# Editing an antibody Fv against a Streptomyces acyl carrier protein

Target, an acyl carrier protein from Streptomyces: MSKDITIDDLRRIIARGLGVEGEDGLEGDLLDRSFEDLGLDSLAVMETAAVLQREFGIVIPDDELFDTDTPRALLDRARSVAASAG

Starting Fv: VH: EVHLQQSGPELVKPGASVKMSCKTSGYTFTRGQMHWMKQSHGKSLEWIGGILPVIDLTTYNQKFKVRATLTVGRSSSTAYMDLRSLTSEDSAVYYCVRLQNGFHRHFDVWGAGTTVTVSS VL: DIVLTQSPGSLTVSLGQRATISCRASESLTFDFGEGLHWYQQKPGQSPKLLIYRASNLEFGIPARFNGSGSGTDFALTINPVEADDVATYFCQQSLVTPHTFGGGTKLEIK

Modelled complex:
């Protein structure tokens, strides 16, 4: 079951992982900070990718995954991969 | 070496507010999250909330949301908790704690605690 | 809220024996890269100290006689052999879902 990933979908994934889920997050501020600034290591980025695969069927190759510095860049990559699979 | 230096004990009357501090050293304060815990004497810990200093993003346990406010001073690498409308049930030790970086992580560095005593 | 139930509430063992502390979660704590369950030791008058993270990973500097196991909803902390320095209260804690929650604690005493 394929579903287009939205900015809100990725925001929820990241916010849940960070433990800040709910009404309080600023959408743009969270997604435009680098993973490093958010306190997210490479394992957390891999965890995000695992959720993308499980919930959306989106598989990002490892070399493309670690080229992304921010959640927004990851979202753009995920959308690109999803569009190509069609 | 990561260190969290908490402010000293507070003795206050019911209805008062306290603002306690947690000065950090040994890591980049804006990278990662700072959290606060309550421990009543002889009991387990309760999570109050956390703050992500880089963007001032807060999250609260709903139990504490009305009465607790988390803030940071980025230039001083210090986290603060303001707890309002205190009752005797708020007498406890309050810890600041660093959340280890990453998803679904543990609390790896604990302050020594700030003891708050609320007495009539 | 995820409830963590620890058992026993207190435990008395002889030096050199094995101590086992149980933690049961009201919901599964499994995520893609492990379990969101951690163990802490708190000695009287001290702040908690991390022992085990993600169910079974030993924190740096913690003796190998501490061992964590379990998955899903059922977890255990084993101390073998128990030493005098292990007199403390032990807590499990979940980090999978907010609010983060703790078990009620298990007090370990030496006979």
């Amino acid at each position: 079951m394929s579903k287009d990933i939205t900015i809100d979908d990725l925001r929820r994934i990241i916010a849940r992982g960070l433990g800040v889920e709910g009404e309080d997050g600023l959408e743009g501020d969270l997604l435009d900070r680098s993973f490093e600034d958010l306190g997210l290591d490479s394992l957390a980025v891999m965890e995000t990718a695992a959720v993308l695969q499980r919930e959306f069927g989106i598989v990002i190759p490892d070399d493309e995954l670690f080229d992304t510095d921010t959640p927004r860049a990851l979202l753009d990559r995920a959308r690109s991969v999803a569009a190509s699979a069609g | 070496e990561v260190h969290l230096q908490q402010s000293g004990p507070e003795l206050v009357k019911p209805g008062a507010s306290v603002k306690m501090s947690c000065k950090t050293s040994g890591y980049t304060f804006t990278r990662g999250q700072m959290h606060w815990m309550k421990q009543s004497h002889g009991k387990s810990l309760e999570w109050i909330g956390g703050i992500l200093p880089v963007i001032d993003l807060t999250t609260y346990n709903q139990k504490f949301k009305v009465r607790a406010t988390l803030t940071v001073g980025r230039s001083s690498s210090t986290a603060y908790m303001d707890l309002r409308s205190l009752t005797s049930e708020d007498s406890a030790v309050y810890y600041c704690v660093r959340l280890q970086n990453g998803f679904h992580r543990h609390f790896d560095v604990w302050g020594a605690g700030t003891t708050v005593t609320v007495s009539s | 809220d995820i409830v963590l139930t620890q058992s026993p509430g207190s435990l008395t063992v002889s030096l050199g024996q094995r101590a086992t502390i149980s933690c049961r979660a009201s919901e599964s704590l499994t995520f893609d890269f492990g379990e969101g369950l951690h163990w802490y030791q708190q000695k009287p008058g001290q702040s908690p100290k991390l022992l085990i993270y993600r169910a079974s990973n030993l924190e740096f500097g913690i003796p190998a006689r501490f061992n964590g196991s379990g998955s899903g909803t059922d977890f255990a902390l084993t101390i073998n052999p128990v030493e005098a320095d292990d007199v403390a209260t032990y807590f499990c804690q979940q980090s999978l879902v907010t609010p983060h929650t703790f078990g009620g604690g298990t007090k370990l005493e030496i006979k």

The site on the target spans a helix end and loop around Gly17 to Val20, the stretch from Leu30 to Asp41, and the helix carrying Glu47. It mixes hydrophobic side chains, exposed backbone and acidic groups. The VH loops face the first two regions, while CDR-L1 lies along the Glu47 helix.

Numbering is sequential along each chain, not by an antibody scheme. All structures and effects here come from computation, not from experiment.

## VL T98S

VL Thr98, in CDR-L3, rests against target Gly19. The mutant is predicted to stick to the target less well than the starting design, which remains the current lead. Serine holds no lasting contact, and VH Gln33 loses its hydrogen bond to the target Leu18 backbone. Threonine's methyl probably helps it fit against glycine, which has no side chain to meet it halfway.

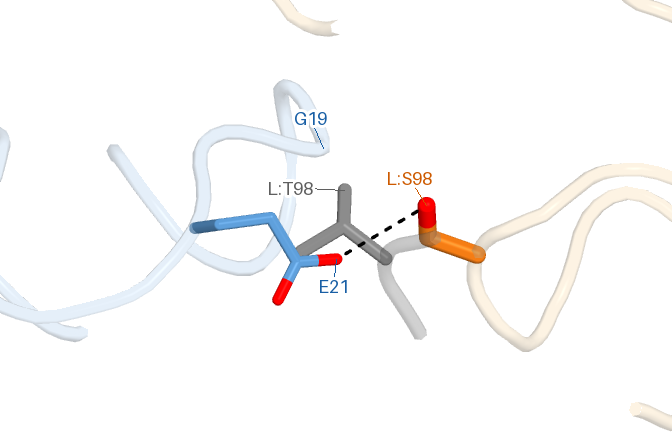
VL T98S near target Gly19 and Glu21, with the old side chain gray, the new one orange and target residues blue. Dashes in these pictures mark polar contacts in a single prediction; the description keeps to bonds found in a majority of the models.

## VH V54I

VH Val54, in CDR-H2, leans on target Arg33. For predicted binding, V54I is inconsequential, and valine stays. Isoleucine touches the same arginine, so the extra carbon seems to find nothing new to cover.

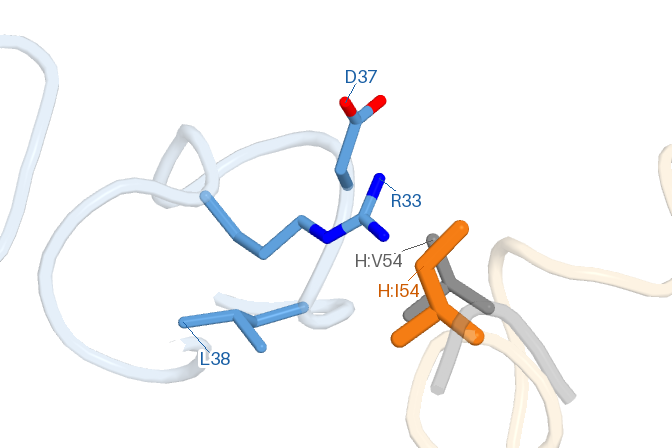
VH V54I with target Arg33, Asp37 and Leu38.

## VH F103H

VH Phe103, in CDR-H3, sits among target Gly17, Leu40, Ala44 and Glu47. The mutant is predicted to underperform the current lead by a wide margin and is dropped. No reliable bound structure emerges. Histidine's smaller, polar ring is probably a poor filler for this largely nonpolar hollow.

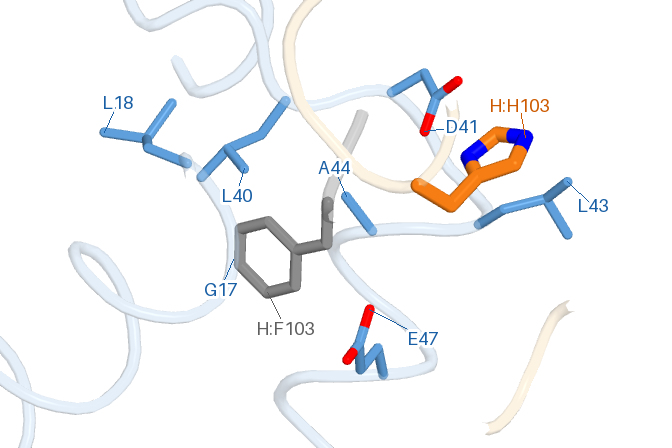
VH F103H with target Gly17, Leu40, Ala44, Glu47 and their neighbors.

## VH L99A

VH Leu99, at the base of CDR-H3, has no persistent contact with the target. The mutant is predicted to stick better and becomes the current lead.

Alanine makes no contact either, and both the hydrogen bond from VH Gln33 to target Leu18 and the contact of VH Val54 with target Arg33 disappear. The contacts don't explain the gain; a smaller residue may let the loop settle differently.

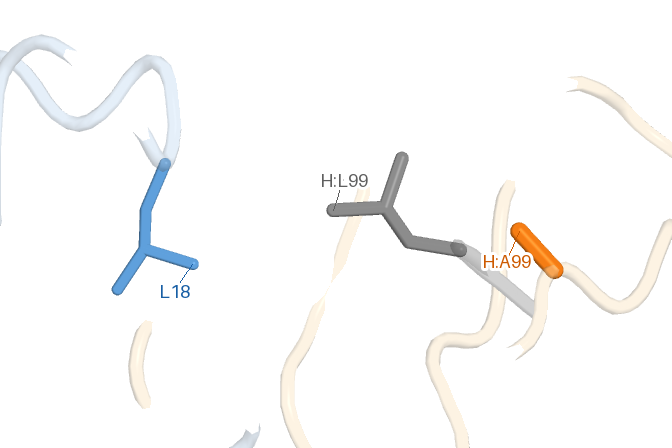
VH L99A with target Leu18.

## VH I55L

VH Ile55, in CDR-H2, now touches target Leu30. In the model, I55L is harmful to binding, so isoleucine stays.

Leucine still reaches Leu30, but the Fv shifts on the target. VH Asn101 gains a hydrogen bond to the target Leu38 backbone, among other new contacts, while VH Gly102 loses its bond to target Gly39 and VH Phe103 leaves target Leu18 and Leu40. Moving the side-chain branch may make for a poorer fit.

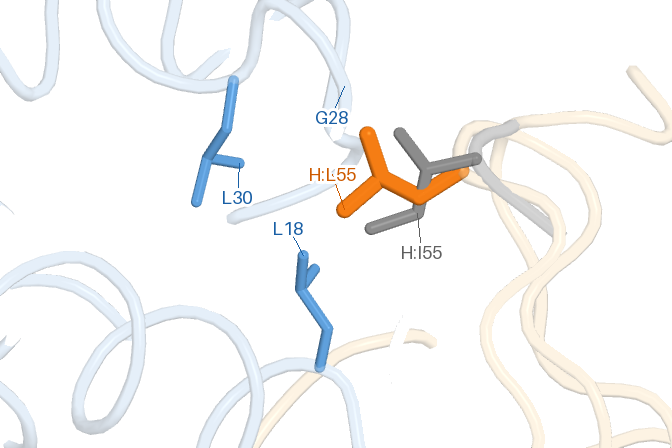
VH I55L near target Leu18, Gly28 and Leu30, with the old binder laid onto the new pose.

## VL D32F + G34N + G36S

In CDR-L1, VL Asp32 touches target Ala50 and forms a salt bridge with target Arg54, but also presses against the like-charged target Glu47. VL Gly34 and Gly36 make no regular contact. This mutant is predicted to outbind the current lead, and all three edits carry forward.

VL Phe32 lies against target Ala50 and Arg54, VL Asn34 grazes target Leu43 and Glu47, and VL Ser36 stays clear. VH Gln33 gains a hydrogen bond to the target Gly39 backbone, while VH Arg105 loses its salt bridge to target Asp41. Replacing charge repulsion with nonpolar packing is a plausible benefit, though no single edit can be credited.

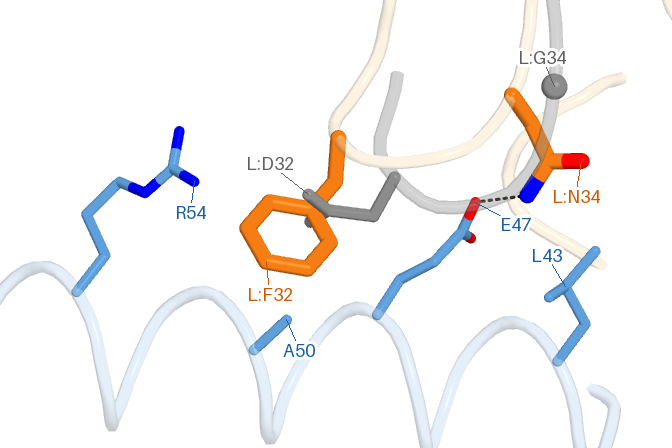
VL D32F + G34N with target Leu43, Glu47, Ala50 and Arg54.

## VH L57V

VH Leu57, in CDR-H2, contacts target Val20. The valine mutant is predicted to hold the target less well than the current lead and is set aside.

Valine touches target Val20 and also Leu26. Meanwhile, VH Gln33 and Leu52 move from target Gly39 and Leu38 to Leu18, and VH Arg31 gains a salt bridge to target Asp37. Branching next to the backbone may seat this loop less favorably.

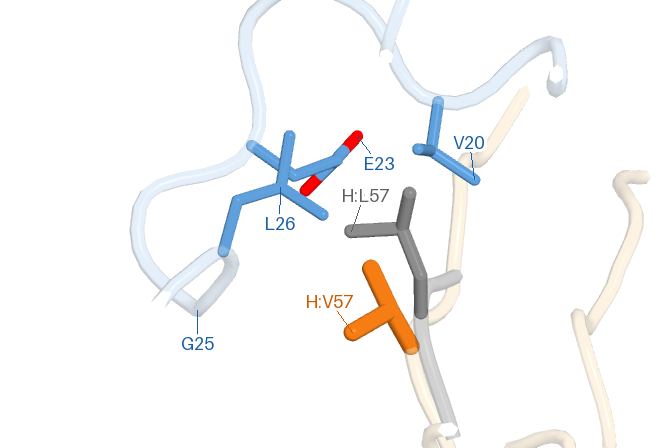
VH L57V near target Val20, Gly25 and Leu26, with the old binder laid onto the new pose.

## VH I55L, revisited

In the current lead, VH Ile55 touches both target Leu30 and Arg33. Here too the edit is computed to harm binding, and it is not kept.

Leucine retains both partners, but VH Gln33 and Leu52 again trade target Gly39 and Leu38 for Leu18. Seeing a loss in two backgrounds suggests that isoleucine's shape matters, beyond its hydrophobicity.

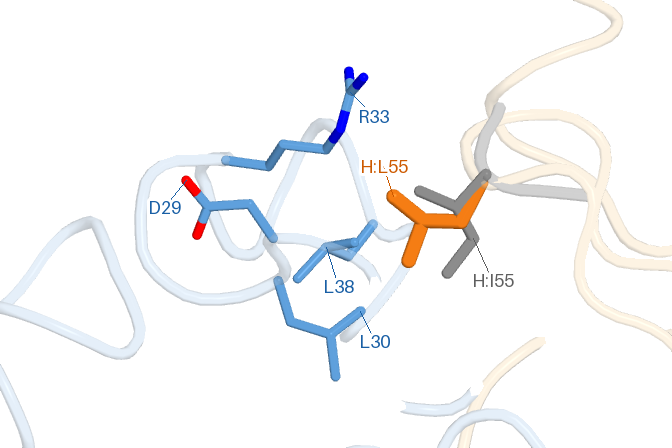
VH I55L near target Leu30, Arg33 and Leu38, with the old binder laid onto the new pose.

## VH L57I

This edit replaces VH Leu57, still against target Val20, with its isomer. The mutant underperforms the current lead in the prediction, so leucine stays.

Like valine, isoleucine touches target Val20 and Leu26. Both are beta-branched and only valine is smaller than leucine, so branching is a likelier problem than size. The contacts alone don't show the cost.

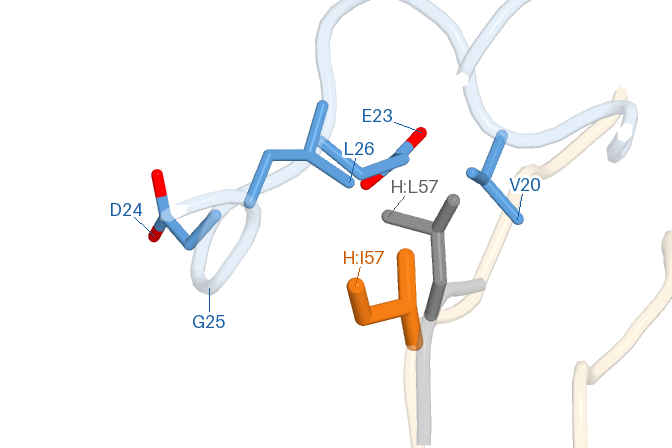
VH L57I near target Val20, Gly25 and Leu26, with the old binder laid onto the new pose.

## VH R31Y + VL F31Y + VL F32P

VH Arg31, in CDR-H1, forms a salt bridge with target Glu36. VL Phe31 touches target Glu47, and VL Phe32 covers target Ala50 and Arg54. The mutant is expected to stick about as well as the current lead, which is retained.

VH Tyr31 rests on target Glu36 without the charge pairing. VL Tyr31 hydrogen-bonds to the target Ile13 backbone and touches Arg16 and Gly17, while VL Pro32 meets target Glu47 and Val51. Gains and losses may cancel, but this combination at least does without the salt bridge and the ring at VL 32.

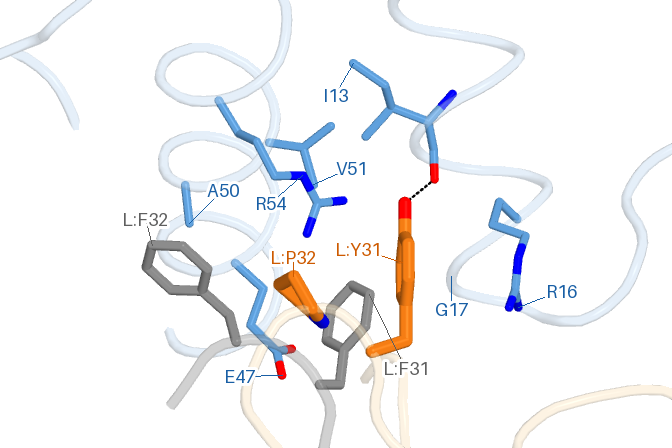
VL F31Y + F32P with target Ile13, Arg16, Gly17, Glu47, Ala50, Val51 and Arg54.

## VH L52D + VH T59S + VL T98S

VH Leu52 and Thr59, in CDR-H2, touch target Leu38 and Val20 respectively, and VL Thr98 touches target Gly19. For predicted binding, the combination is very harmful, and it is discarded.

The model finds no convincing complex. All three edits remove nonpolar surface, and aspartate puts a charge against a leucine on an already acidic target. T98S was unfavorable alone, but the blame can't be apportioned further.

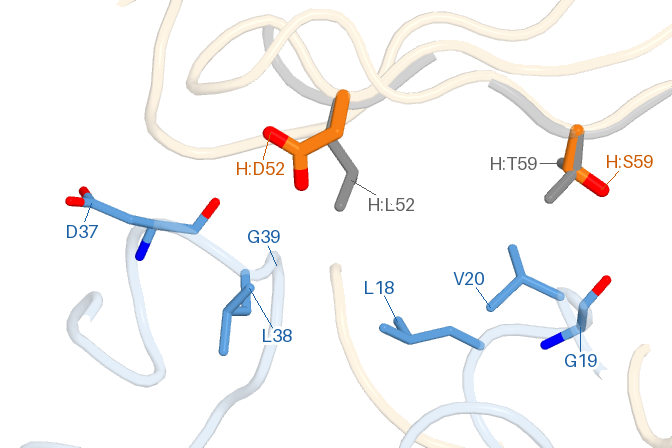
VH T59S + L52D near target Gly19, Val20 and Leu38, with the mutant laid onto the earlier design's pose.

## VL H100L

VL His100, in CDR-L3, has no stable contact with the target. The mutant is predicted to outbind the current lead and takes its place.

Leucine doesn't reach the target either, and VH Arg105 stops packing against target Leu18. Nothing in the contacts accounts for the improvement; better packing within the Fv is one possibility.

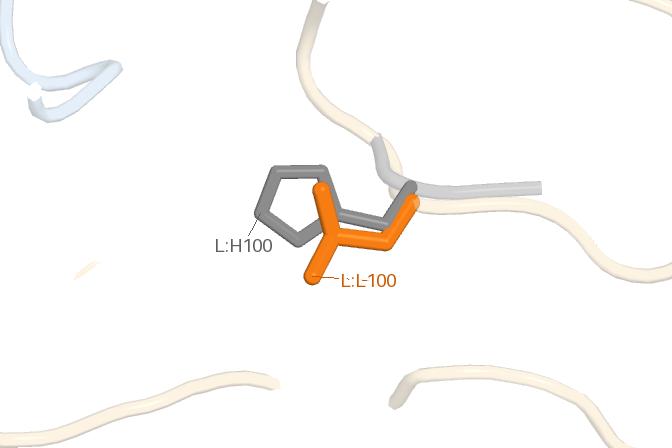
VL H100L, with no target residue close enough to be drawn.

## VL F32H

VL Phe32 now lies across target Ala50, Val51 and Arg54. The histidine mutant is predicted to stick far less well than the current lead and is rejected.

It yields no dependable pose. Since proline was tolerated here alongside other edits, this patch probably favors a nonpolar residue more than it favors an aromatic ring.

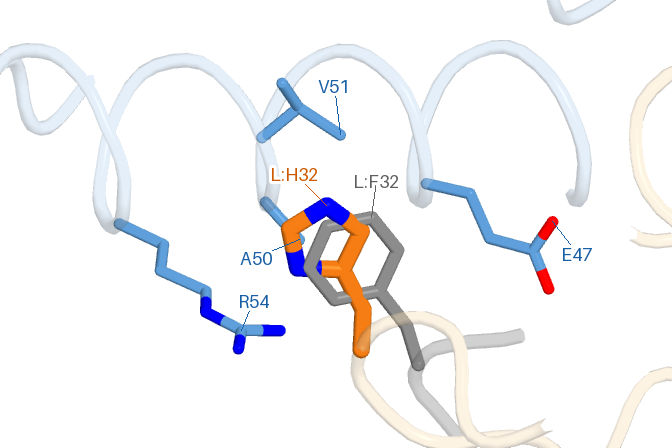
VL F32H with target Glu47, Ala50, Val51 and Arg54.

## VH G102D

VH Gly102, in CDR-H3, makes a backbone-to-backbone hydrogen bond with target Gly39. G102D is computed to be severely harmful to binding, so glycine stays.

No binding mode is placed with confidence. Such a close backbone approach likely leaves little room for a side chain, and a carboxylate would also land near target Asp41.

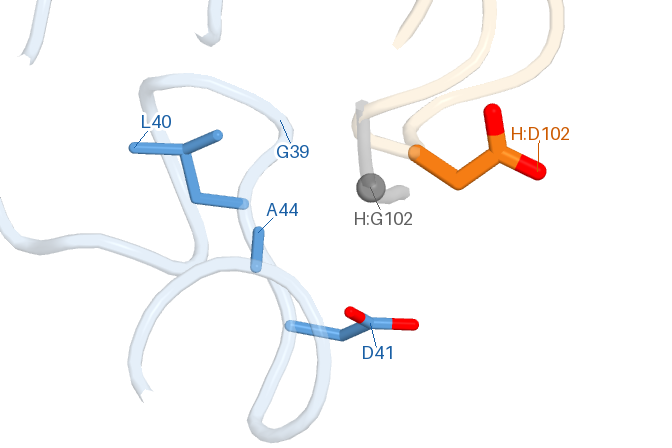
VH G102D with target Gly39, Leu40, Asp41 and Ala44.

## VL F31L

VL Phe31, in CDR-L1, rests on target Glu47. The leucine mutant outbinds the current lead in the model and is carried forward.

Leucine sits against target Gly17 instead. VL Phe32 leaves target Ala50 and picks up Gly17 and Glu47, and VH Phe103 reaches target Ile14. At the edge, VH Ile55 and Leu57 lose target Leu30 and Val20. The smaller side chain may let the neighboring rings settle further between the helices.

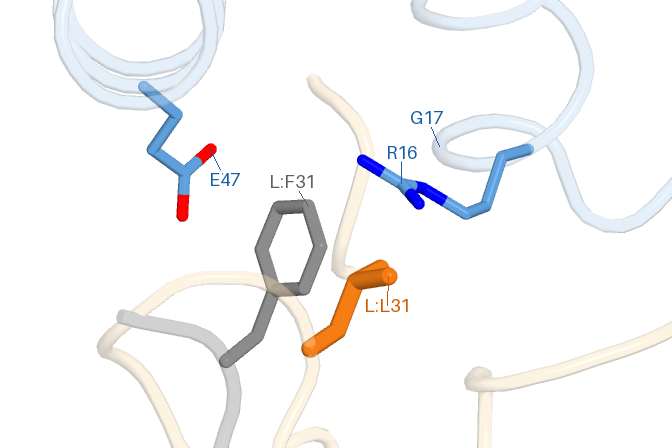
VL F31L with target Arg16, Gly17 and Glu47.

## VH F103D

VH Phe103 is now surrounded by target Ile14, Gly17, Leu18, Leu40, Ala44 and Glu47. The mutant is predicted to bind much less well than the current lead and is dropped.

As with histidine, no credible complex forms in the model. Aspartate would leave the hollow underfilled and bury a negative charge beside target Glu47. Both results point to a need for nonpolar bulk.

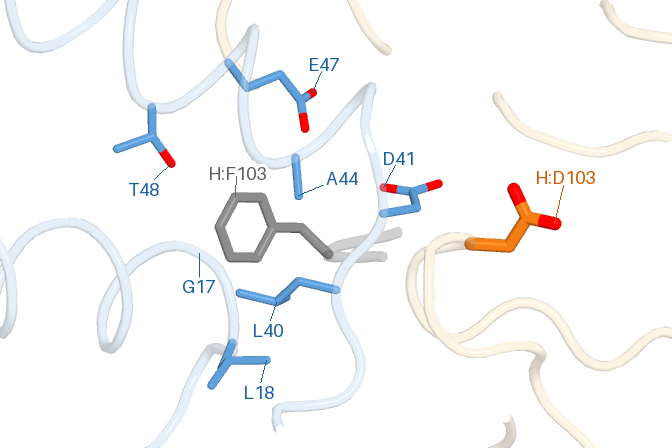
VH F103D near target Gly17, Leu18, Leu40, Ala44 and Glu47, with the mutant laid onto the earlier design's pose.

## VH L52N + N101Q + R105Q

VH Leu52 touches target Leu38. VH Asn101 hydrogen-bonds to the target Glu36 backbone and lies against Gly39 and Leu40, while VH Arg105 packs against target Leu18 and bonds to its backbone. For predicted binding, these edits are strongly harmful, and none is kept.

VH Asn52 trades packing for a hydrogen bond to the target Leu38 backbone. VH Gln101 keeps only target Gly39, and VH Gln105 just brushes target Leu18. VH Gln33 also loses its bond to target Gly39. The new hydrogen bond apparently can't repay these losses, though the edits can't be separated.

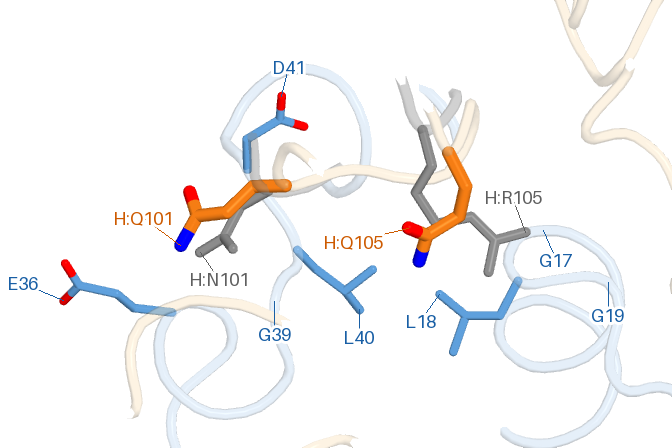
VH N101Q + R105Q with target Leu18, Glu36, Gly39, Leu40 and their neighbors.

## The final design and what the target favors

The best design carries VH L99A and VL F31L + D32F + G34N + G36S + H100L. It is predicted to bind far better than the start, with a confidently modelled interface.

Final Fv: VH: EVHLQQSGPELVKPGASVKMSCKTSGYTFTRGQMHWMKQSHGKSLEWIGGILPVIDLTTYNQKFKVRATLTVGRSSSTAYMDLRSLTSEDSAVYYCVRAQNGFHRHFDVWGAGTTVTVSS VL: DIVLTQSPGSLTVSLGQRATISCRASESLTLFFNESLHWYQQKPGQSPKLLIYRASNLEFGIPARFNGSGSGTDFALTINPVEADDVATYFCQQSLVTPLTFGGGTKLEIK

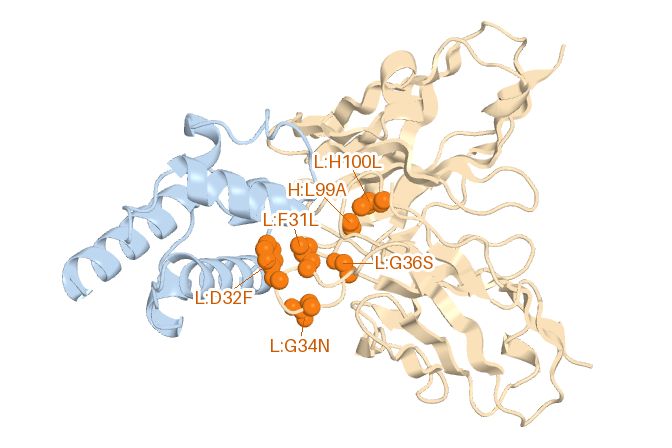
The whole final complex, with the target pale blue, the binder pale orange and side chains that differ from the start as orange spheres.

The predictions favor an interface centered on CDR-H3, with a large nonpolar ring at VH 103 between target Leu18, Leu40 and Ala44, and glycine at VH 102 against Gly39. Exposed target backbone supplies hydrogen bonds, to VH Gln33, Asn101 and Arg105 and to VL Thr98.

In CDR-L1, they favor leucine at VL 31 and a nonpolar residue at VL 32, while VL Asn34 and VH His104 hydrogen-bond to target Glu47. In CDR-H2, they favor isoleucine at VH 55 and leucine at VH 57, and probably a hydrophobe at VH 52; VH 54 accepts valine or isoleucine. Behind the interface, alanine at VH 99 and leucine at VL 100 help without touching the target.

The predictions argue against histidine on the nonpolar patches, aspartate at VH 102 or 103, and assuming that a conservative swap comes free.